Scientist: The target is a helix-turn-helix domain-containing protein from Actinomycetes. Its site spans several helices and their adjoining loops, and our starting design is a 64-residue minibinder.

Target: MLPVLIRDSHRPLEDPDLKVAVADAMADSNTTAGGQRAASALAAWVAQYTGPPQTMALTANRMEDVVASDRSILRVDQLARRLDLSIRSLQRLSERYIGLPPLAVIRRYRLQEAAQRLREDPSVTVAQVAAELDYADHAHLTADFRRVLGLSPSRYRQQTISDRQALSDR

Starting binder: SDEKIRKIIKEFASNQLPILKRLKEEGKTEELEEMAKNFEEFIKEIRKRGFSAGIRIDLPIILI

Co-folded model of the target and the binder:
């Protein structure tokens, strides 16, 4: 009998097969080729060692797809209605299977769209984008933008201009 | 457990983001596109099993 005590909590040694396969693959993941090998190894491990997907896990994936494809979804109650779920059920689903509250998922997709809009349309203002995304004002959008993307909307736009200037000077 | 797998997937995905960002900054467009394509294929495969790489939502920001 193999020593069950080495594996009985799995906290330092979670699932030995999962840890070994992923750890080996991730050790090389700092290059493009290493990253590809790691992605393939992890995907193969998931396919081999997990059962059929739970219905609610697939529903969580559908939730994410709906948010990604429907830019009109700005609030949790809209998303809940679209999925025919109560707000409480949607909250539980998103936290369990995605690992984020549903509002956080919505805001991350909208903020990516905001960043793209700011980069591609020099005439749009940050205040206009905030209004379109149902933020109370410029400051609320700026706070979320900074929290998720790491810099302010204005600095993001300015950095894009500076990048074009640097390429032009070369 | 599924919870551990979700965590490992999320950790792997987030470890790839700095690499993608470096490739963008260095102007290595072909390598960036190849890595992004491989990452998209990875996400597609894990979603068949009911997993999510929440980090998927950060990928377009890096590419733009």
């Amino acid at each position: 009998m193999l020593p069950v005590l080495i594996r009985d909590s799995h906290r330092p040694l979670e699932d030995p097969d999962l840890k070994v396969a992923v750890a080996d693959a991730m050790a090389d993941s700092n290059t493009t080729a290493g990253g590809q090998r790691a992605a393939s190894a992890l995907a193969a491990w998931v396919a081999q060692y997990t059962g059929p997907p739970q219905t609610m896990a697939l529903t969580a994936n559908r939730m994410e797809d709906v948010v990604a494809s429907d830019r009109s979804i700005l609030r949790v109650d809209q998303l809940a209605r679209r999925l025919d779920l109560s707000i409480r059920s949607l909250q539980r689903l998103s936290e369990r299977y995605i690992g984020l509250p549903p509002l956080a998922v919505i805001r991350r997709y909208r903020l990516q769209e905001a960043a793209q809009r700011l980069r591609e349309d020099p005439s749009v203002t940050v205040a206009q984008v905030a209004a379109e995304l149902d933020y109370a004002d410029h400051a609320h959008l700026t706070a979320d933008f900074r929290r998720v993307l790491g810099l302010s909307p204005s600095r993001y736009r300015q950095q894009t201009i500076s990048d074009r200037q640097a390429l032009s000077d070369r | 457990s599924d919870e551990k797998i979700r965590k490992i997937i999320k950790e792997f995905a987030s470890n790839q983001l700095p690499i993608l960002k470096r490739l963008k900054e260095e102007g290595k467009t072909e390598e960036l596109e190849e890595m992004a394509k491989n990452f998209e294929e990875f996400i597609k495969e894990i979603r068949k099993r009911g997993f999510s790489a929440g980090i998927r939502i950060d990928l377009p920001i890096i590419l733009i």

Colleague: All structures and outcomes here are computed from predicted complexes rather than measured.

Scientist: Take Lys4→Glu + Ile19→Leu + Met35→Thr + Ala53→Asp in the binder. Lys4 has no stable partner, Ile19 rests against target Asn30, and Met35 and Ala53 graze target Thr32 and Glu64, respectively.

Colleague: By the model, this variant is more likely to bind, and it becomes the working design. The pose shifts. Glu4 forms a salt bridge with target Lys19 and meets Trp45, Leu19 covers target Asn30 and Thr31, and Thr35 hydrogen-bonds to target Thr32. Asp53 has no steady contact. The new polar pairs may help, but no edit is isolated.

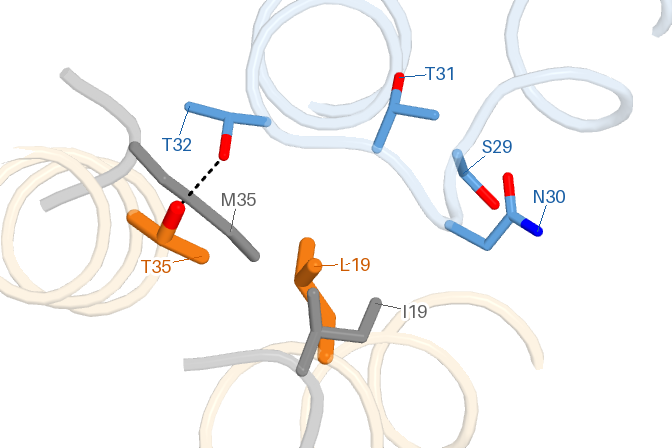
Ile19→Leu + Met35→Thr near target Asn30, Thr31 and Thr32, with old side chains gray, new ones orange and target residues blue. Here and below, any dashes link polar atoms that lie close in one sampled model; some don't hold up in repeat predictions, and the text doesn't count them.

Scientist: What about Lys48→Arg? The lysine lies against target Pro53 and Leu58 and shares a backbone hydrogen bond with Gln54.

Colleague: The model finds it less likely to bind, so lysine stays. Arginine makes the same contacts, which leaves the decline unexplained.

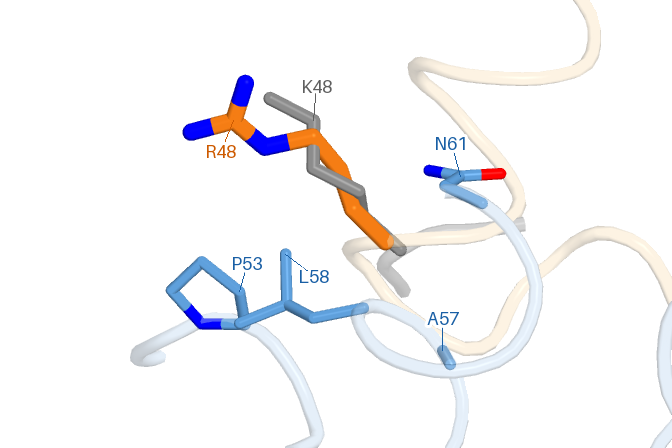
Lys48→Arg beside target Pro53 and Leu58.

Scientist: And Arg47→Phe? Arg47 hydrogen-bonds to target Asn61 and the Tyr97 backbone, and forms a salt bridge with Glu64.

Colleague: Binding is predicted to be far less likely, and the edit is dropped. Phenylalanine settles against target Ile98 and Gly99, while binder Lys44 and Lys48 lose backbone hydrogen bonds. A bulky ring without polar groups probably suits this polar patch poorly.

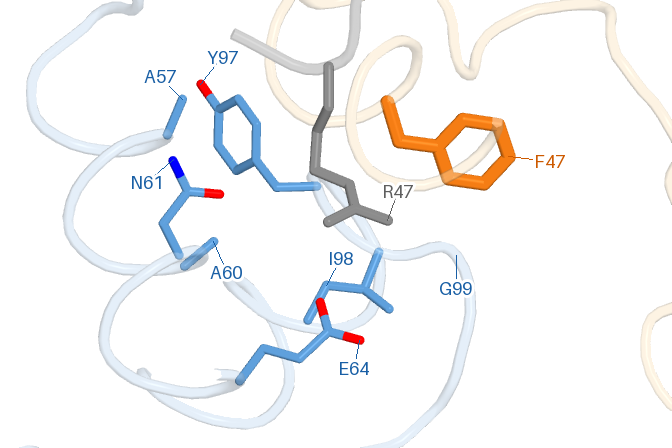
Arg47→Phe among target Asn61, Glu64, Tyr97, Ile98 and Gly99.

Scientist: Consider Glu4→Gly + Asn15→Gln + Arg22→Lys + Phe42→Met. On the target, Glu4 contacts Lys19 and Trp45, Asn15 bonds to Ser29, Arg22 bonds to the Asn30 backbone, and Phe42 covers Ala39 and Leu42.

Colleague: That variant is far less likely to bind, by the model, and is set aside. Gln15 and Met42 keep the old partners, but Gly4 and Lys22 hold none. Losing the salt bridge may matter, and glycine can loosen a helix, though the edits are confounded.

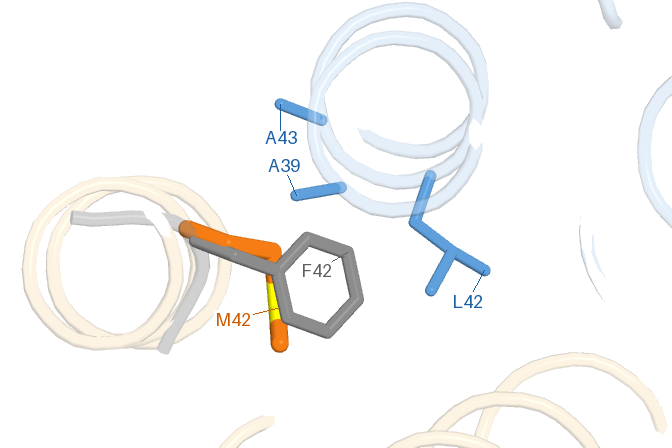
Phe42→Met beside target Ala39, Leu42 and Ala43.

Scientist: What does Arg22→Lys do alone, given arginine's bond to the target's Asn30 backbone?

Colleague: The modelled chance of binding is about the same, so Arg22 remains. Lysine loses the bond, suggesting that this loss alone doesn't account for the previous result.

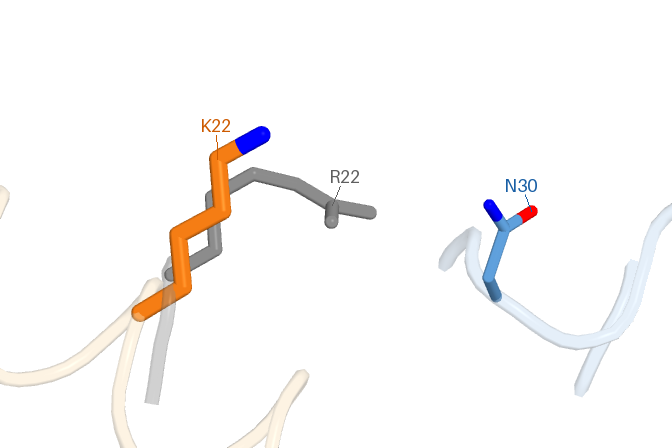
Arg22→Lys near target Asn30.

Scientist: How about Ser1→Ile? The serine just brushes target Tyr49.

Colleague: It is about as likely to bind, by the model, and isn't kept. Isoleucine leans on target Glu14 and Tyr49, but contacts at a potentially mobile chain end may be worth little.

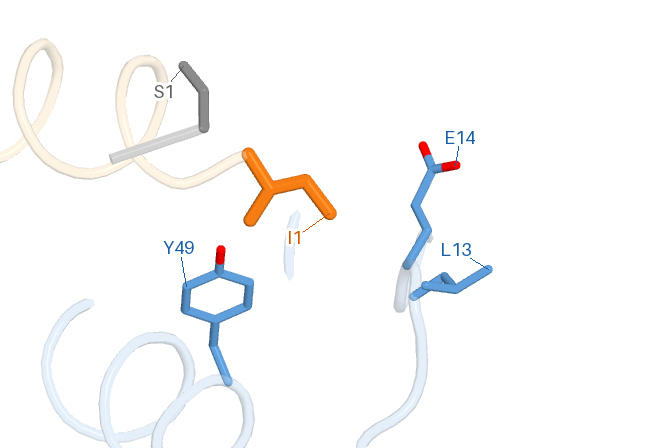
Ser1→Ile near target Glu14 and Tyr49.

Scientist: In the binder's third helix, Pro60 sits against target Tyr109 and Gln112. What follows from Pro60→Met?

Colleague: The variant is predicted to be more likely to bind, and Met60 joins the working design. It retains both partners and reaches target Arg108. Its flexible, nonpolar chain probably fits along these long side chains, and removing proline may help the helix. Elsewhere, binder Arg47 gains backbone bonds with target Asn61 as Lys44 lets go.

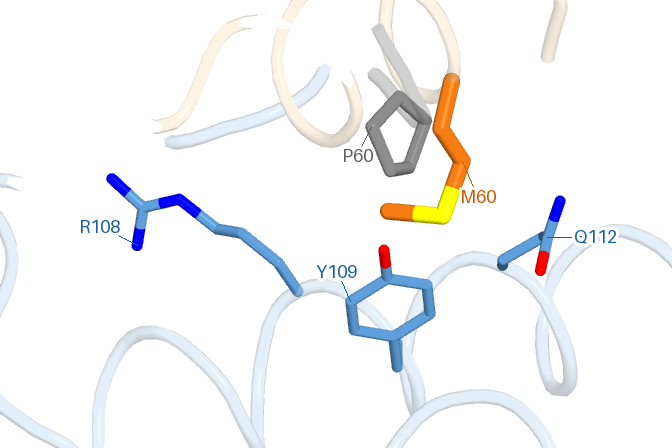
Pro60→Met against target Arg108, Tyr109 and Gln112.

Scientist: And Asp2→Ser, where the aspartate skims target Thr50?

Colleague: The model sees binding as about equally likely, so Asp2 stays. Serine has no stable contact, and there was apparently little to lose.

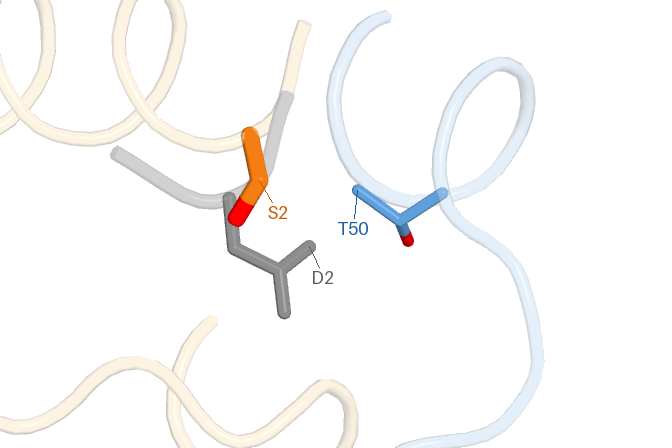
Asp2→Ser near target Thr50.

Scientist: Take Glu4→Gln + Phe42→Val + Phe51→Tyr + Ile64→Gly. On the target, Glu4 now only grazes Lys19, Phe42 covers Ala39 and Leu42, Phe51 meets Val46 and Thr50, and Ile64 nestles against Gln112, Leu149 and Tyr156.

Colleague: By the model, this is less likely to bind, and the working design stands. Gln4 makes only glancing contacts, Val42 keeps both partners, and Tyr51 loses target Val46. Gly64 trades packing for backbone bonds to target Gln112 and Arg119. Reduced nonpolar contact is a plausible shared cause.

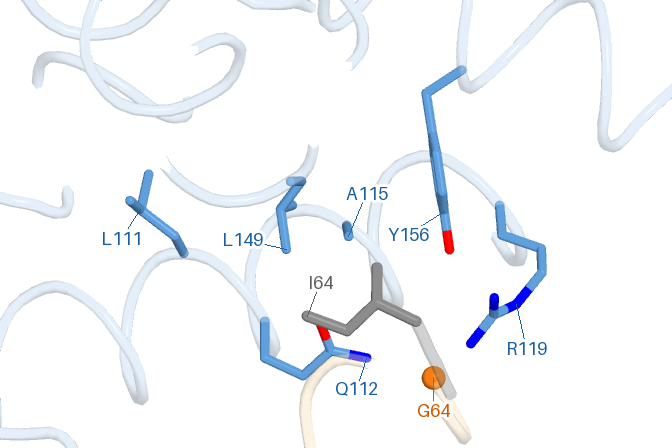
Ile64→Gly near target Gln112, Arg119, Leu149 and Tyr156.

Scientist: What of Ser1→Asn + Ile9→Trp + Met60→Tyr + Ile61→Val? Ser1 and Ile9 brush target Tyr49 and Leu42, respectively. Met60 lies along target Arg108, Tyr109 and Gln112, and Ile61 against target Arg108, Val148 and Leu149.

Colleague: Binding becomes less likely in the model, so none is adopted. Asn1 stays peripheral and Trp9 finds no steady partner. Tyr60 and Val61 both lose target Arg108, and Val61 also loses Leu149. The third helix may fit less snugly, though no single edit can be blamed.

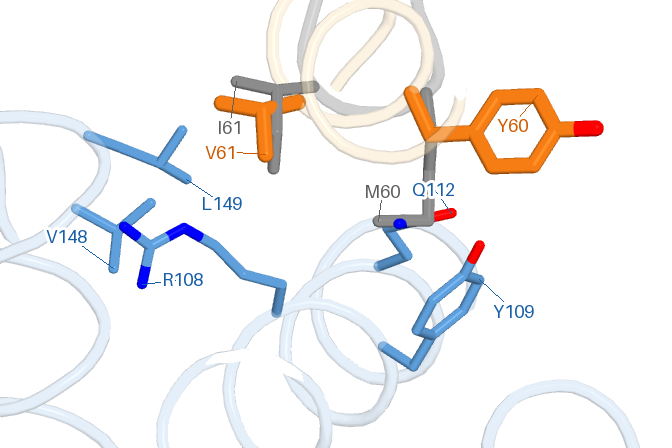
Met60→Tyr + Ile61→Val by target Arg108, Tyr109, Gln112, Val148 and Leu149.

Scientist: Now Glu4→Lys + Arg47→Gln + Arg49→Ser + Asp53→Gln. On the target, Glu4 grazes Lys19, Arg47 bonds with Asn61 and Asp65, Arg49 touches Val46 and bonds to Thr50, and Asp53 pairs backbones with Tyr97.

Colleague: The model makes this variant far less likely to bind, and it is discarded. Lys4 has no stable contact, Gln47 loses the salt bridge, and Ser49 scarcely reaches the target. Gln53 gains contacts, including bonds to target Ala57 and Asn61, which seemingly cannot offset the combined losses.

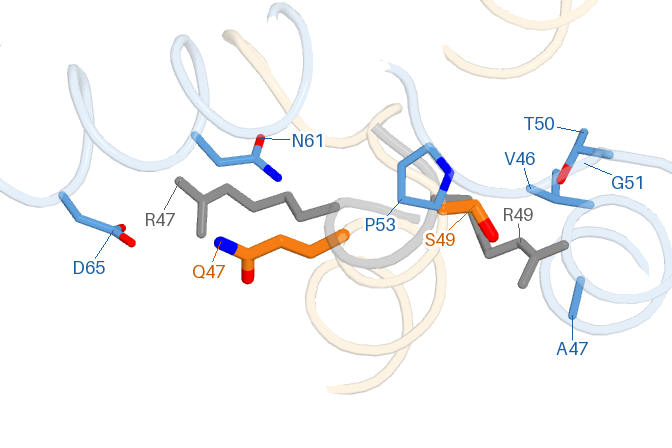
Arg47→Gln + Arg49→Ser near target Val46, Thr50, Asn61 and Asp65.

Scientist: And Arg49→Lys alone, starting from those contacts with target Val46 and Thr50?

Colleague: The predicted likelihood of binding hardly moves, so Arg49 stays. Lysine gives up the hydrogen bonds but lies against target Val46 and Ala47. Packing by a long side chain may matter more here than the bonds.

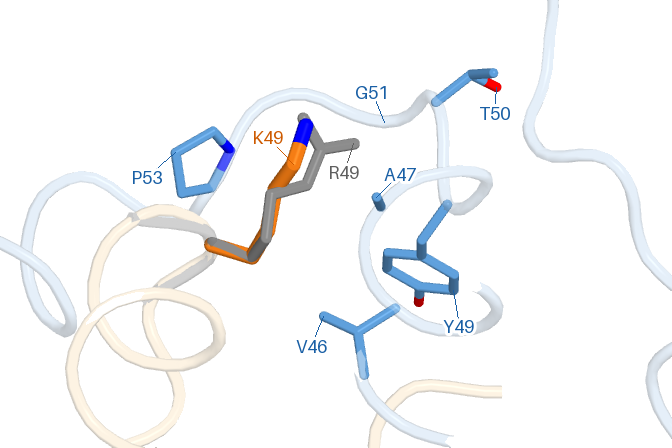
Arg49→Lys beside target Val46, Ala47 and Thr50.

Scientist: Consider Glu3→Val + Phe42→Leu + Arg47→Leu + Arg56→Leu. Glu3 has no steady partner, Phe42 covers target Ala39 and Leu42, and Arg47 engages target Asn61 and Asp65. Arg56 forms salt bridges with target Glu64 and Asp65 and bonds to Tyr109.

Colleague: It is less likely to bind, by the model, and goes no further. Val3 remains unengaged, and the binder's Leu42 adds target Ala43. Leu47 keeps only a backbone bond, while Leu56 loses its contacts. Stripping both arginines from the acidic patch is a likely cost.

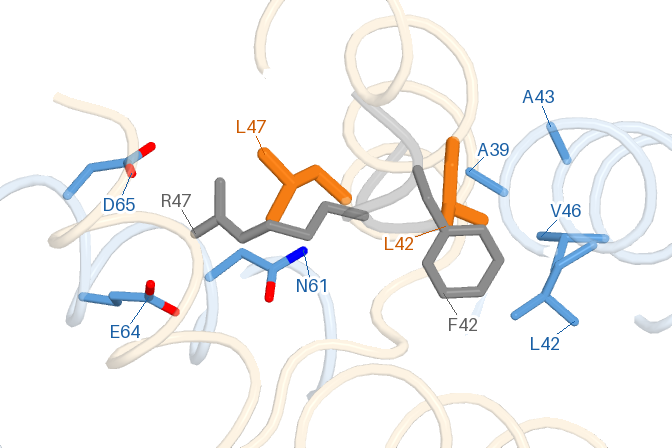
Phe42→Leu + Arg47→Leu near target Ala39, Leu42, Ala43, Asn61 and Asp65.

Scientist: What about Glu34→Leu + Arg56→Gln + Ile61→Ala + Ile64→Tyr? Glu34 skims target Gln36, Arg56 bridges the acidic pair, and both isoleucines pack around target Leu149.

Colleague: The prediction is that binding is less likely, so the working design holds. Gln56 keeps the bond to target Tyr109 without the salt bridges, and Leu34, Ala61 and Tyr64 touch only lightly. Lost charge pairing and packing probably outweigh a new salt bridge from binder Asp58 to target Arg108.

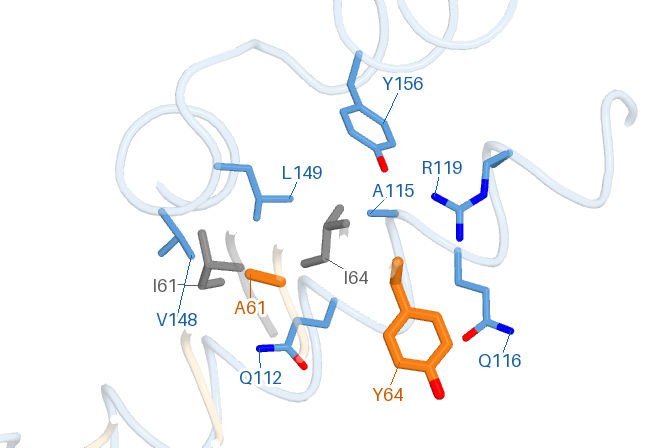
Ile61→Ala + Ile64→Tyr near target Gln112, Val148, Leu149 and Tyr156.

Scientist: In the binder's loop, Ser52 lightly touches target Asn61, Glu64, Tyr97 and Ile98. How does Ser52→Asn fare?

Colleague: By the model, it is more likely to bind, and Asn52 enters the working design. It hydrogen-bonds to target Asn61 and Glu64. The longer amide, which both donates and accepts hydrogen bonds, probably spans a gap that serine bridges poorly.

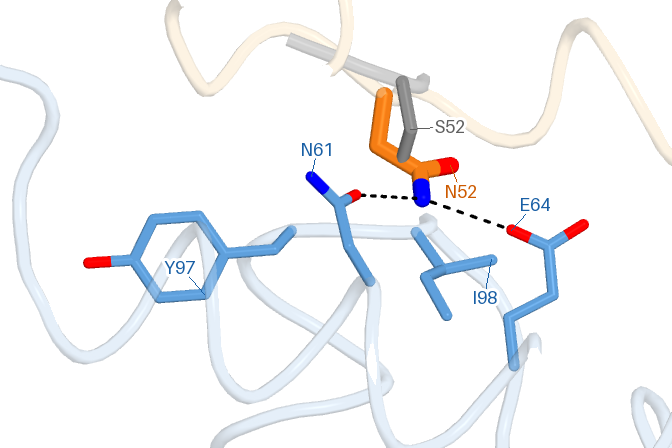
Ser52→Asn among target Asn61, Glu64, Tyr97 and Ile98.

Scientist: And Arg47→Glu? The arginine currently bonds to target Asn61 and pairs with both Glu64 and Asp65.

Colleague: Binding is about as likely as before, in the model, and Arg47 is retained. Glutamate keeps a backbone bond and packing with target Asn61, but sits near two like charges. The contacts don't explain that tolerance, though it suggests positive charge is dispensable here, at least with binder Asn52 and Arg56 present.

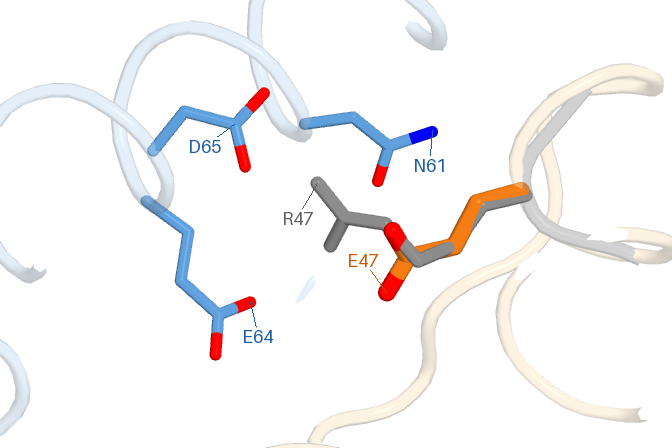
Arg47→Glu beside target Asn61, Glu64 and Asp65.

Scientist: Take Ser1→Met + Asn15→Tyr + Asn38→Ser + Lys48→Arg. On the target, Ser1 brushes Glu14, Asn15 bonds to Ser29 and touches Asn30, Asn38 bonds to Gln36, and Lys48 now only grazes Pro53 and Leu58.

Colleague: The variant is predicted to be similarly likely to bind and isn't carried forward. Both asparagines' hydrogen bonds disappear, while Met1 meets target Tyr49 and Tyr15 meets target Met26. Arg48 stays marginal. Gains and losses may cancel.

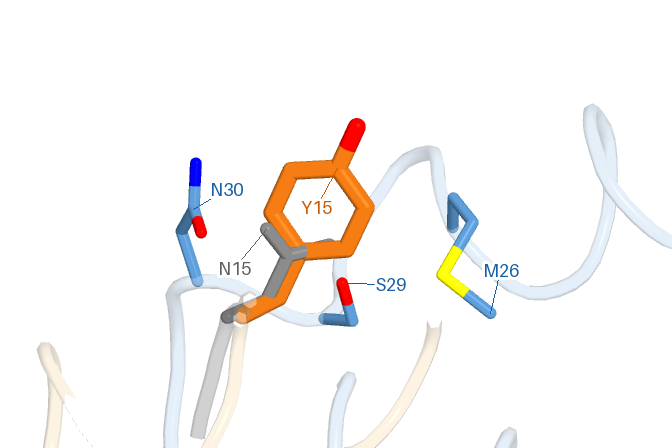
Asn15→Tyr near target Met26, Ser29 and Asn30.

Scientist: How about Arg49→Tyr? Arg49 rests on target Val46 and hydrogen-bonds to Thr50 and Gly51.

Colleague: The model's odds of binding are essentially unchanged, so arginine remains. Like lysine, tyrosine lies against target Val46 and Ala47 without those bonds, again suggesting that packing suffices.

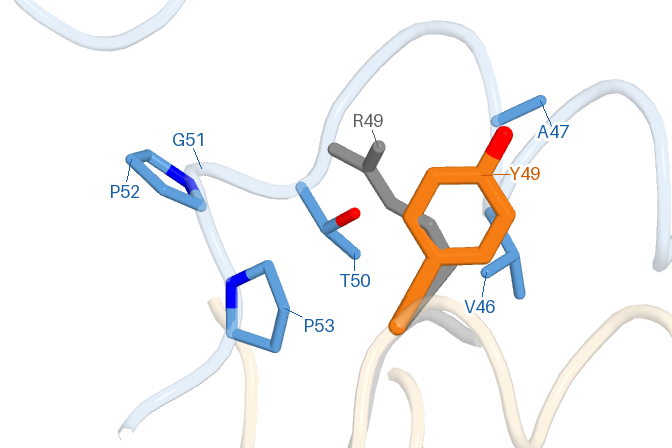
Arg49→Tyr beside target Val46, Ala47, Thr50 and Gly51.

Scientist: What does Arg22→Lys do in this working design, where Arg22 scarcely reaches target Asn30?

Colleague: It leaves the binder about as likely to bind, by the model, and isn't kept. Lysine has no steady contact, consistent with a peripheral position.

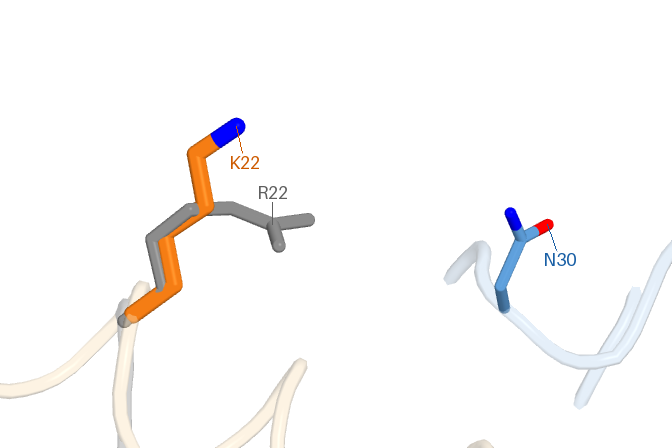
Arg22→Lys beside target Asn30.

Scientist: Which design comes out best overall?

Colleague: The one carrying Lys4→Glu + Ile19→Leu + Met35→Thr + Ser52→Asn + Ala53→Asp + Pro60→Met. By the model, it is far more likely to bind than the start, and its interface is confidently predicted.

Final binder: SDEEIRKIIKEFASNQLPLLKRLKEEGKTEELEETAKNFEEFIKEIRKRGFNDGIRIDLMIILI

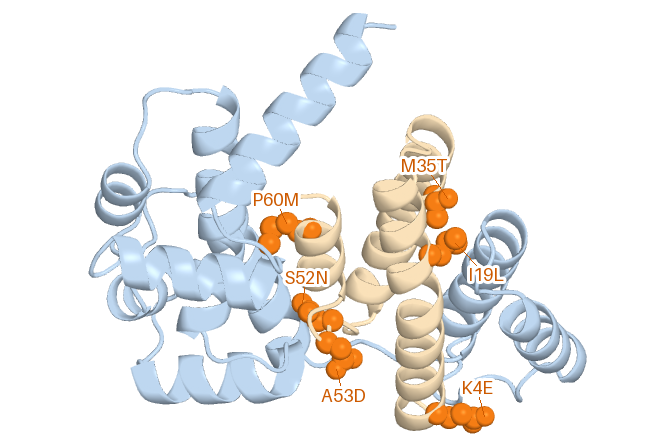
The final complex, with the target pale blue, the binder pale orange and side chains that differ from the start as orange spheres.

Scientist: So what does this target want from a binder?

Colleague: The predictions favor two nonpolar contact regions with a polar one between them. In the first, binder Ile5, Ile8, Ile9, Phe12, Phe42 and Phe51 cover the target surface around Met26, Ala39, Leu42, Trp45 and Val46. Glu4, Leu19 and Thr35 at its edges are favored as part of a group.

In the middle, they favor an amide at binder position 52 for target Asn61 and Glu64, and probably Arg56 for target Glu64 and Asp65. The binder's backbone at 53 and 54 pairs with target Tyr97 and Ile98. In the other nonpolar region, they favor flexible Met60 alongside isoleucines at 57, 61 and 64, facing target Arg108, Tyr109, Gln112, Val148, Leu149 and Tyr156.

Binder positions 1, 2 and 22 tolerate the single edits tried, 49 accepts lysine or tyrosine, and 47 accepts glutamate. The predictions argue against phenylalanine at 47 and offer no support for arginine at 48. Less certainly, because those edits come in groups, they disfavor glycine at 4, serine at 49, removing the charge at 56, and shrinking the side chains at 61 and 64.